The target is a bacterial thioredoxin domain-containing protein. Its site consists mostly of loops, bordered by helical segments, and presents a tryptophan and two tyrosines among small polar side chains and exposed backbone.

Target sequence: MKNKIIIGSTLLLLLSGCGGGPYKEFAQCLTDANVVMYGTDWCSHCADQKAMFGEDFDYINYVNCDFNADECSAAGVYGYPTWTIDGELLGAGVQTFQTLGKAASCTVPTVVFGQ

The starting binder, a helical miniprotein of 73 residues: GPEEESEADRRKRKSFRRLIREFLKRRRAAGGSVSEDLREEIEREFYEIMRGSMDEEDEEMMKRVFREVMKEQ

Predicted structure:
């Protein structure tokens, strides 16, 4: 028990500490609140939105409408990107972290330069 | 004519068609008109939404698809 507890705790901390960038917890919170981004890979504003999350966009529930057309139609998507929460439209176009965080009750991450 | 449209362009055209149909559906639900008499106004409103979603090279395709969808209404 004594030796196993130390080893187990160290392994869990290392795994947790090695993953993701500065927006990981925010992106996970959005996804846990059933926030979805709809878009396409050719859409430049979708690229702008993805760039705001950087590597942590991997934690966003993203639906590519070129390959999931029925899902996007069912969600009422009429512009890219489109964000929803619990199936309700939040809006079309690039959204700020403040807007997404307020909608999902997720803490907005501190930005390095724009405090 | 020749079938020179790439698969990527075909997917874009289908995507634009879906977006325009949904935009018009929402406009009607909000009490807006989708009459041909207002086509230029409706097109301008849609383009403001799409300016962030569309590269300049795709603008002509979007305009053609918009006119096609409007004729189907």
């Amino acid at each position: 028990m004594k030796n196993k507890i130390i080893i187990g705790s160290t392994l869990l901390l290392l795994l947790s500490g090695c993953g993701g960038g500065p927006y990981k917890e925010f992106a996970q919170c959005l996804t846990d609140a059933n926030v979805v981004m709809y878009g396409t890979d050719w859409c430049s504003h979708c690229a702008d939105q993805k760039a705001m999350f950087g590597e942590d966009f991997d934690y966003i529930n993203y639906v590519n409408c070129d390959f999931n057309a029925d899902e996007c139609s069912a969600a009422g998507v009429y512009g890219y990107p489109t964000w929803t929460i619990d199936g309700e439209l939040l809006g079309a176009g690039v959204q700020t972290f403040q807007t997404l965080g307020k909608a999902a009750s997720c803490t907005v991450p501190t930005v390095v330069f724009g405090q | 004519g020749p079938e020179e449209e790439s698969e990527a362009d075909r997917r874009k055209r289908k995507s634009f068609r879906r977006l325009i149909r949904e935009f018009l559906k929402r406009r009607r639900a909000a009490g807006g008109s989708v009459s041909e008499d207002l086509r230029e106004e409706i097109e301008r409103e849609f383009y403001e939404i799409m300016r962030g979603s569309m590269d300049e090279e795709d603008e002509e395709m979007m305009k053609r698809v918009f006119r096609e969808v409007m004729k189907e209404q």

The binder's first helix runs across target Trp42 and the loop from Gly76 to Tyr80, while its second helix reaches target His45, Tyr78 and Tyr80. Nothing here is measured in a laboratory: the structures are predicted, and each effect is judged from the computed interface. Every candidate is made from, and compared with, the best design so far, called the template.

## Candidate 1: positions 49 and 52

Two substitutions fall in the second helix: isoleucine 49 to lysine and glycine 52 to methionine. Ile49 rests against target Tyr78, and the Gly52 backbone hydrogen-bonds to target His45. The predicted effect is neutral, and the template stands. Lys49 still meets the tyrosine, probably through its hydrocarbon stem, while Met52 only grazes the target.

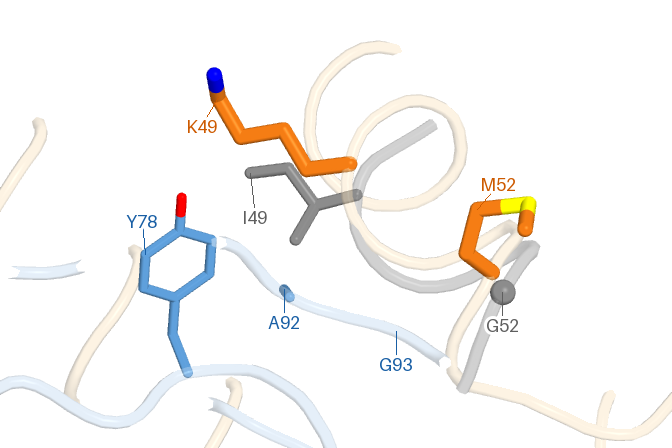
Isoleucine 49 to lysine and glycine 52 to methionine near target Tyr78, Ala92 and Gly93, with the old binder laid onto the new pose (old side chains gray, new ones orange, target residues blue). In every panel, a dashed line is a polar contact in that particular model; the text follows the consensus of the predictions, so the two can differ.

## Candidate 2: positions 12, 19 and 23

This candidate changes lysine 12 to arginine, leucine 19 to lysine and phenylalanine 23 to aspartate. The original residues touch target Trp42, the stretch from Val77 to Tyr80, and Tyr78, respectively. It underperforms in silico and cannot be placed reliably on the target. Putting charges where hydrophobic groups meet an aromatic loop is a plausible cause, though no substitution is isolated.

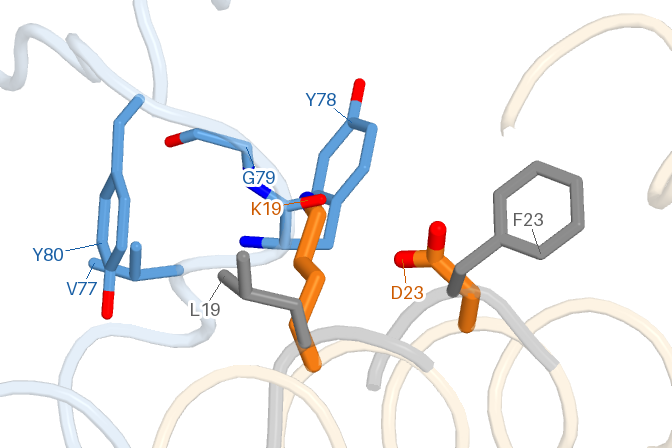
Leucine 19 to lysine and phenylalanine 23 to aspartate, laid onto the earlier pose beside target Val77 to Tyr80.

## Candidate 3: positions 12, 18 and 50

The substitutions are lysine 12 to arginine, arginine 18 to lysine and methionine 50 to threonine. Lys12 lies on target Trp42, Arg18 bonds to the backbone of target Cys65 and touches Ala69, and Met50 brushes target Gly79. The modelled interface deteriorates, leaving the pose uncertain. A shorter lysine may miss the backbone bond, but Arg12, shared with the previous candidate, is also suspect.

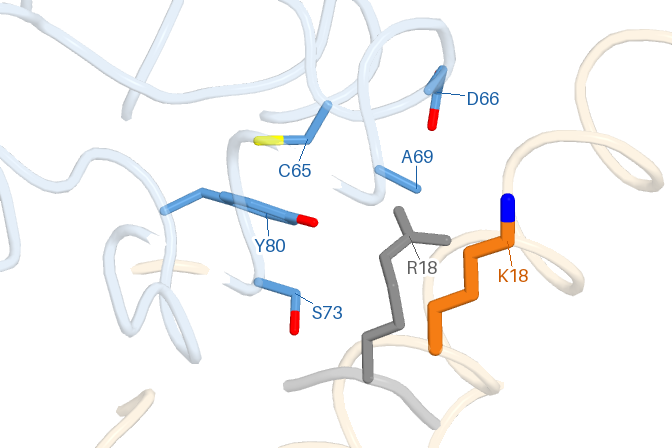
Arginine 18 to lysine near target Cys65, Asp66 and Ala69.

## Candidate 4: position 52

A single substitution, glycine 52 to lysine, alters the residue whose backbone bonds to target His45. The predicted effect is positive, and this becomes the template. Lys52 merely skims target His45, Tyr80 and Ala92 to Val94, so contacts do not explain the gain. Replacing glycine may steady the helix, although methionine brings no net benefit here when paired with Lys49.

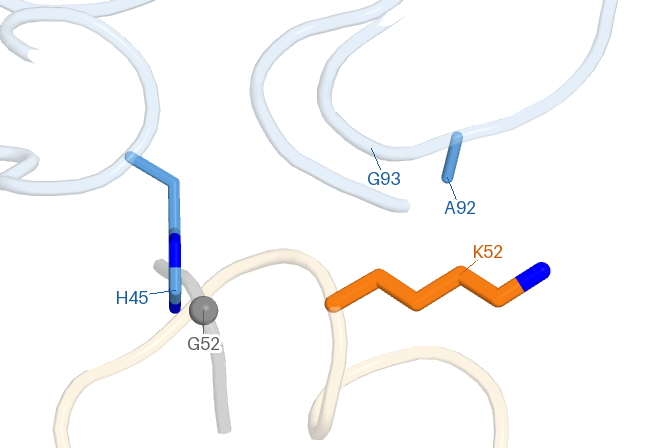
Glycine 52 to lysine beside target His45, Ala92 and Gly93.

## Candidate 5: position 14

Lysine 14 to arginine changes a first-helix residue with no persistent target contact. The candidate performs much like the template in silico and is not kept. Arginine preserves the charge and likewise finds no partner.

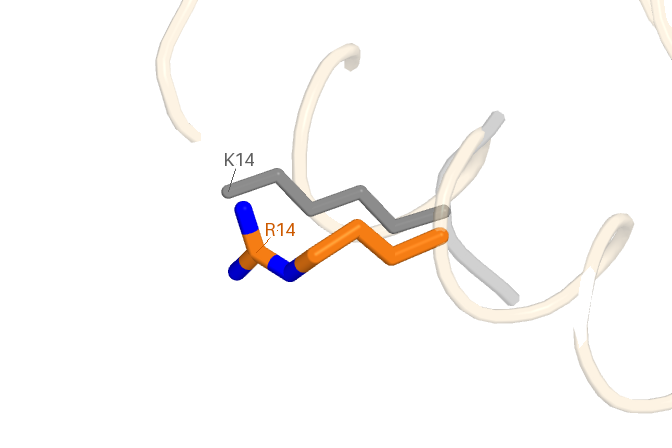
Lysine 14 to arginine, with no target residue close enough to draw.

## Candidate 6: positions 14, 22 and 54

Lysine 14 to arginine returns alongside glutamate 22 to asparagine and methionine 54 to phenylalanine. Glu22 lies along target Gly76 to Tyr78, and Met54, in the loop after the second helix, bonds through its backbone to target His45. The candidate outperforms the template in silico and replaces it.

Both positions keep those contacts. Asn22 adds a hydrogen bond to the backbone of target Val77, and Phe54 settles against target Trp42 and Tyr80, while binder Ser15 loses a bond to target Asp66. Since Arg14 alone is neutral, the gain probably comes from the amide, the aromatic ring or both.

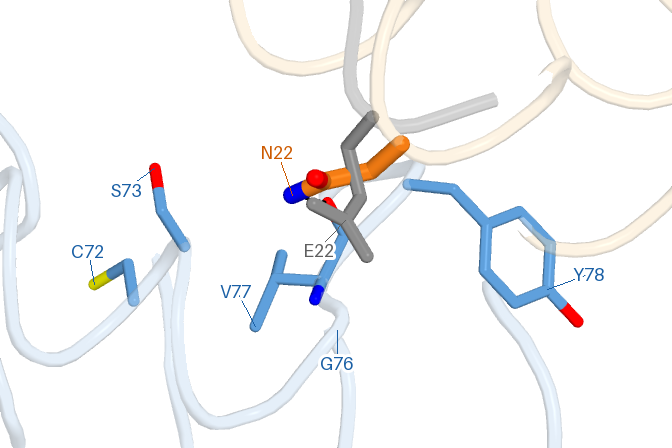
Glutamate 22 to asparagine beside target Ser73, Gly76, Val77 and Tyr78.

## Candidate 7: position 53

Serine 53 to phenylalanine replaces a second-helix residue that nestles against target Gly79 and Tyr80 and bonds to the latter's backbone. The modelled interface deteriorates sharply. Phe53 meets target Gly79, Ala92 and Gly93 without that bond, and binder Phe54 loses contact with target Trp42. The space appears too tight for a ring.

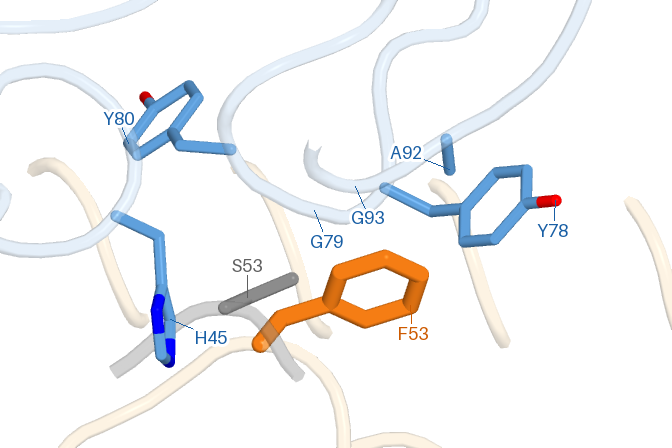
Serine 53 to phenylalanine among target Gly79, Tyr80, Ala92 and Gly93.

## Candidate 8: position 15

In the first helix, serine 15 to tyrosine changes a residue that touches target Trp42 and hydrogen-bonds to target Tyr80. The predicted effect is strongly negative, and no dependable pose emerges. Tyrosine retains a hydroxyl but holds it at the end of a rigid ring, which probably cannot fit beside the target's own aromatics.

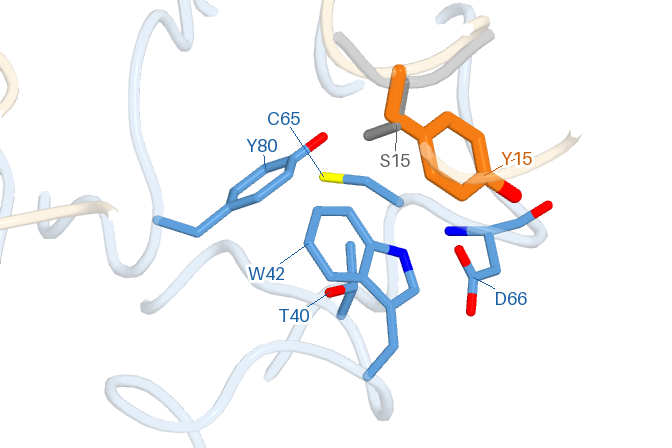
Serine 15 to tyrosine near target Trp42, Asp66 and Tyr80.

## Candidate 9: positions 15, 18 and 19

This candidate combines serine 15 to arginine, arginine 18 to tyrosine and leucine 19 to tyrosine. Between them, the old residues engage target Trp42, Cys65, Ala69 and Val77 to Tyr80. It underperforms by a wide margin in silico, with its placement unresolved. Three bulky replacements may crowd the central face of the helix, but their effects cannot be separated.

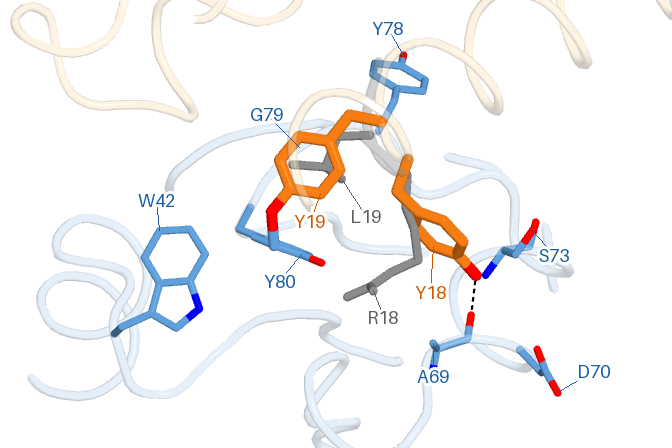
Arginine 18 to tyrosine and leucine 19 to tyrosine near target Ala69, Ser73, Tyr78 and Tyr80.

## Candidate 10: positions 11 and 15

Arginine 11 to methionine accompanies serine 15 to glutamine. Arg11 leans on target Asp66, while Ser15 contacts target Trp42 and Tyr80. The predicted effect is neutral, so the template stays.

Met11 scarcely reaches the aspartate, but Gln15 bonds to target Asp66, Tyr80 and the Cys65 backbone. Binder Asn22 gains a bond to the backbone of target Ser73, while binder Arg18 loses its bond to target Cys65. The gains and losses seem to cancel.

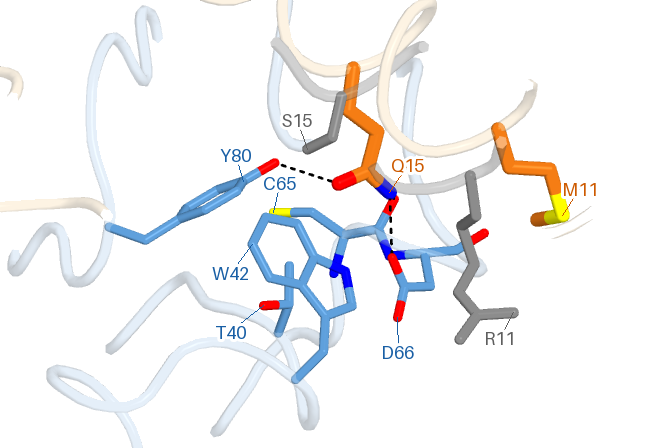
Arginine 11 to methionine and serine 15 to glutamine near target Cys65, Asp66 and Tyr80.

## Candidate 11: positions 19, 51 and 55

The substitutions are leucine 19 to valine, arginine 51 to proline and aspartate 55 to proline. Leu19 covers target Val77 to Tyr80, the Arg51 backbone bonds to target His45, and Asp55 bonds to target Ser44. The modelled interface deteriorates greatly.

Val19 reaches only the two tyrosines. Pro51 keeps its backbone bond, whereas Pro55 touches the serine without bonding. Binder Ser53 loses target Tyr80 and binder Asn22 loses target Gly76, although binder Phe54 gains target Gly79. The shorter valine, a backbone distorted by proline, or both could be responsible.

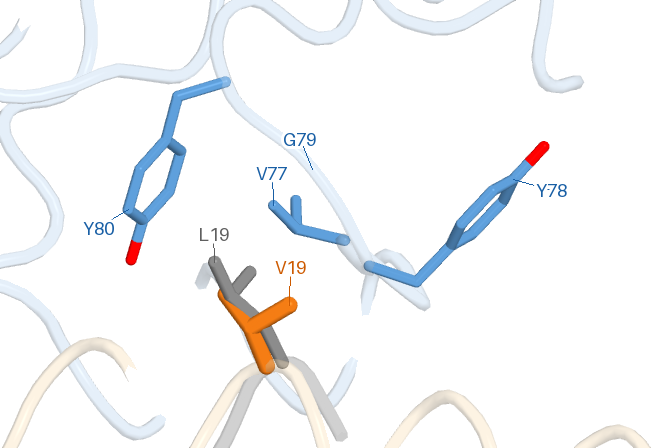
Leucine 19 to valine against target Val77 to Tyr80.

## Candidate 12: position 39

Arginine 39 to glutamate reverses a second-helix charge that has no lasting contact with the target. The modelled interface is essentially unchanged, and the substitution is not retained. Glu39 also makes no steady contact, which likely explains the indifference.

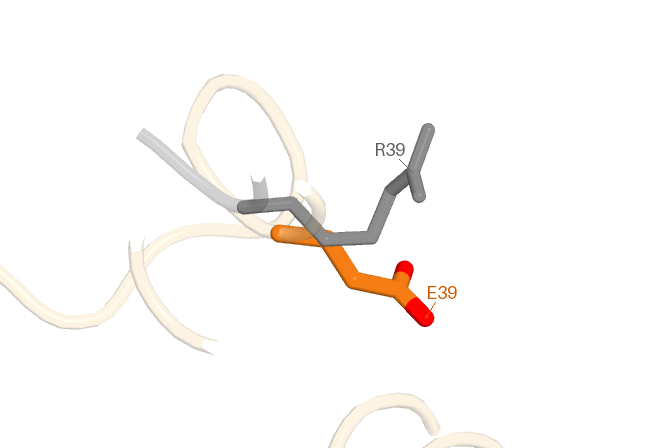
Arginine 39 to glutamate, with no target residue within drawing range.

## Candidate 13: positions 22, 26 and 53

Here the changes are asparagine 22 to aspartate, arginine 26 to isoleucine and serine 53 to leucine. Asn22 and Ser53 bond to the target backbone at Val77 and Tyr80, respectively, and Arg26 rests on target Tyr78. The predicted effect is strongly negative, with no trustworthy pose. Aspartate lacks the amide's hydrogen-bond donor and leucine may be too large, but the blame cannot be apportioned among the three.

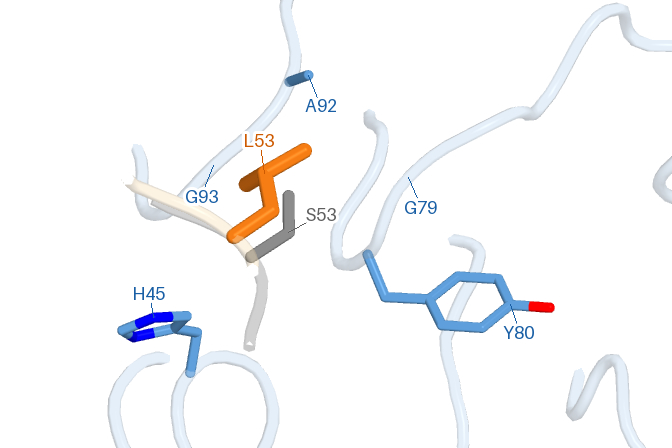
Serine 53 to leucine near target His45, Gly79 and Tyr80.

## Candidate 14: positions 16, 19 and 53

This candidate carries phenylalanine 16 to valine, leucine 19 to isoleucine and serine 53 to lysine. Phe16 sits against target Trp42, and the other two share target Gly79 and Tyr80. It severely underperforms in silico and finds no definite orientation. Crowding at position 53 would fit earlier results, though the two beta-branched residues could also weaken the first helix or its packing.

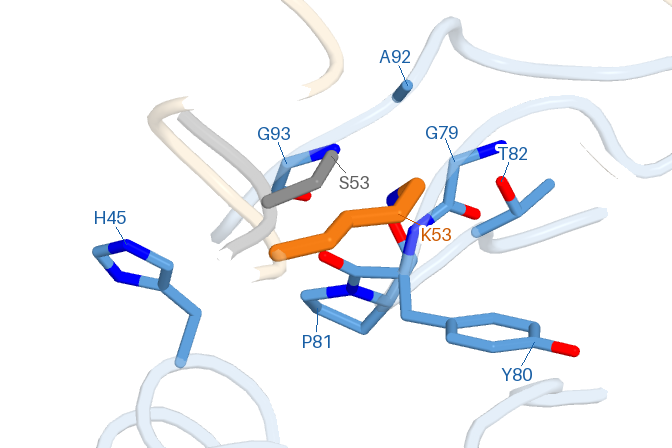
Serine 53 to lysine, laid onto the earlier pose near target His45, Gly79 and Tyr80.

## Candidate 15: positions 11, 15 and 18

Arginine 11 to methionine and serine 15 to glutamine recur, now with arginine 18 to leucine. In the template, Arg11 touches target Asp66, Ser15 meets target Trp42 and Tyr80, and Arg18 engages target Ala69 and the Cys65 backbone. The modelled interface improves, and all three substitutions enter the template.

Gln15 bonds to target Asp66 and the Cys65 backbone, Leu18 lies against target Ser73, and Met11 makes only glancing contact. Binder Asn22 and Asp55 gain bonds to the target backbone at Ser73 and Ser44, while binder Leu19 loses target Gly79. Only Leu18 distinguishes this from candidate 10, so it earns the credit in this background. Once glutamine takes over the backbone bond, a compact nonpolar neighbour plausibly serves better than arginine.

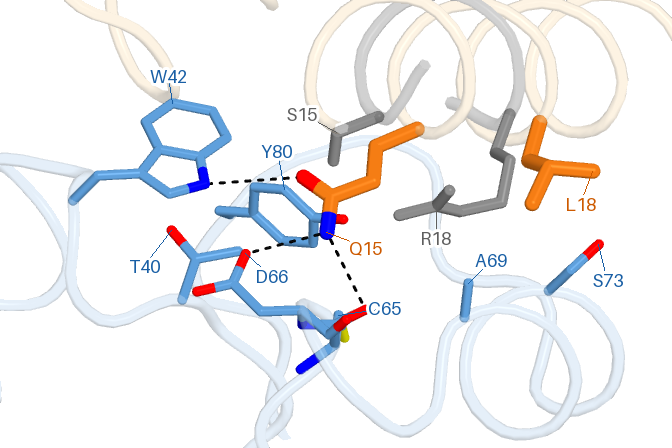
Serine 15 to glutamine and arginine 18 to leucine near target Cys65, Asp66, Ala69 and Ser73.

## Candidate 16: positions 8 and 63

Alanine 8 to leucine, in the first helix, is paired with lysine 63 to leucine, in the third. Neither old residue contacts the target consistently. The predicted effect is positive, and the candidate becomes the template. Leu8 reaches target Trp42, and binder Gln15 gains a bond to target Tyr80. Extra cover for the tryptophan is the likelier explanation, but Leu63, still off the interface, may help indirectly.

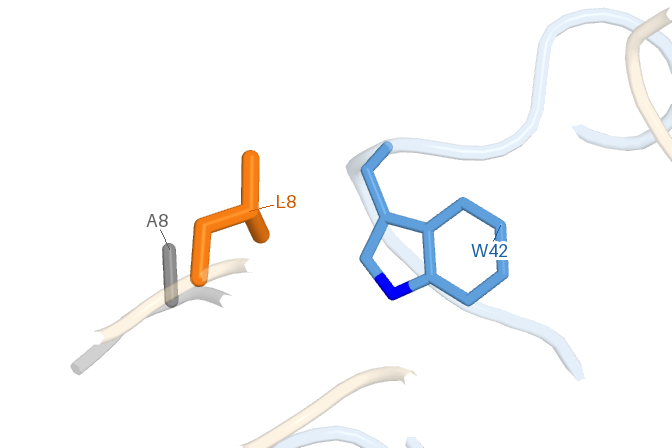
Alanine 8 to leucine beside target Trp42.

## Candidate 17: positions 22, 52 and 53

The substitutions are asparagine 22 to serine, lysine 52 to methionine and serine 53 to aspartate. Asn22 bonds to the target backbone at Ser73 and Val77, Lys52 makes only light contacts, and Ser53 fits against target Gly79 and Tyr80. The candidate underperforms heavily in silico and yields no reliable pose. Serine may be too short to bridge the two backbone sites, and aspartate may bury a charge, though neither is tested alone.

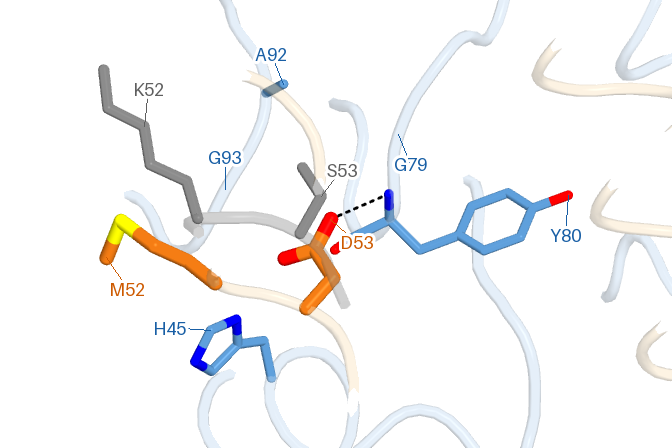
Lysine 52 to methionine and serine 53 to aspartate near target His45, Gly79 and Tyr80.

## The resulting design

Candidate 16 is the best overall. It far outperforms the starting design in silico, and its interface is predicted with confidence.

Its sequence: GPEEESELDRMKRRQFRLLIRNFLKRRRAAGGSVSEDLREEIEREFYEIMRKSFDEEDEEMMLRVFREVMKEQ

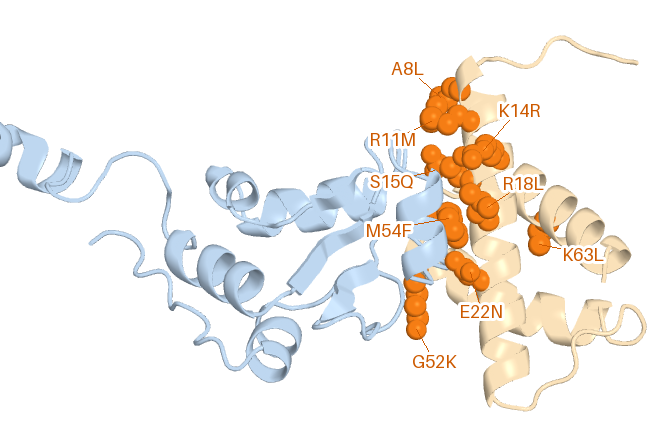
The whole final complex, with the target pale blue, the binder pale orange and side chains that differ from the start as orange spheres.

The predictions favor nonpolar cover for the target's aromatic residues. Binder Leu8, Lys12 and Phe16 meet target Trp42; binder Leu19, Arg26 and Ile49 meet target Tyr78; and binder Leu19 and Phe54 meet target Tyr80. They also favor polar side chains that reach exposed backbone: amides at binder positions 15 and 22, and aspartate at 55. With glutamine at 15, leucine is preferred to arginine at 18, and lysine is preferred to glycine at 52.

The predictions argue against aromatic rings at binder positions 15 and 53, the clearest liabilities. On the weaker evidence of combined substitutions, they favor keeping leucine at 19 and a small, uncharged serine at 53, and avoiding new charges at 19 and 23 or prolines around the end of the second helix.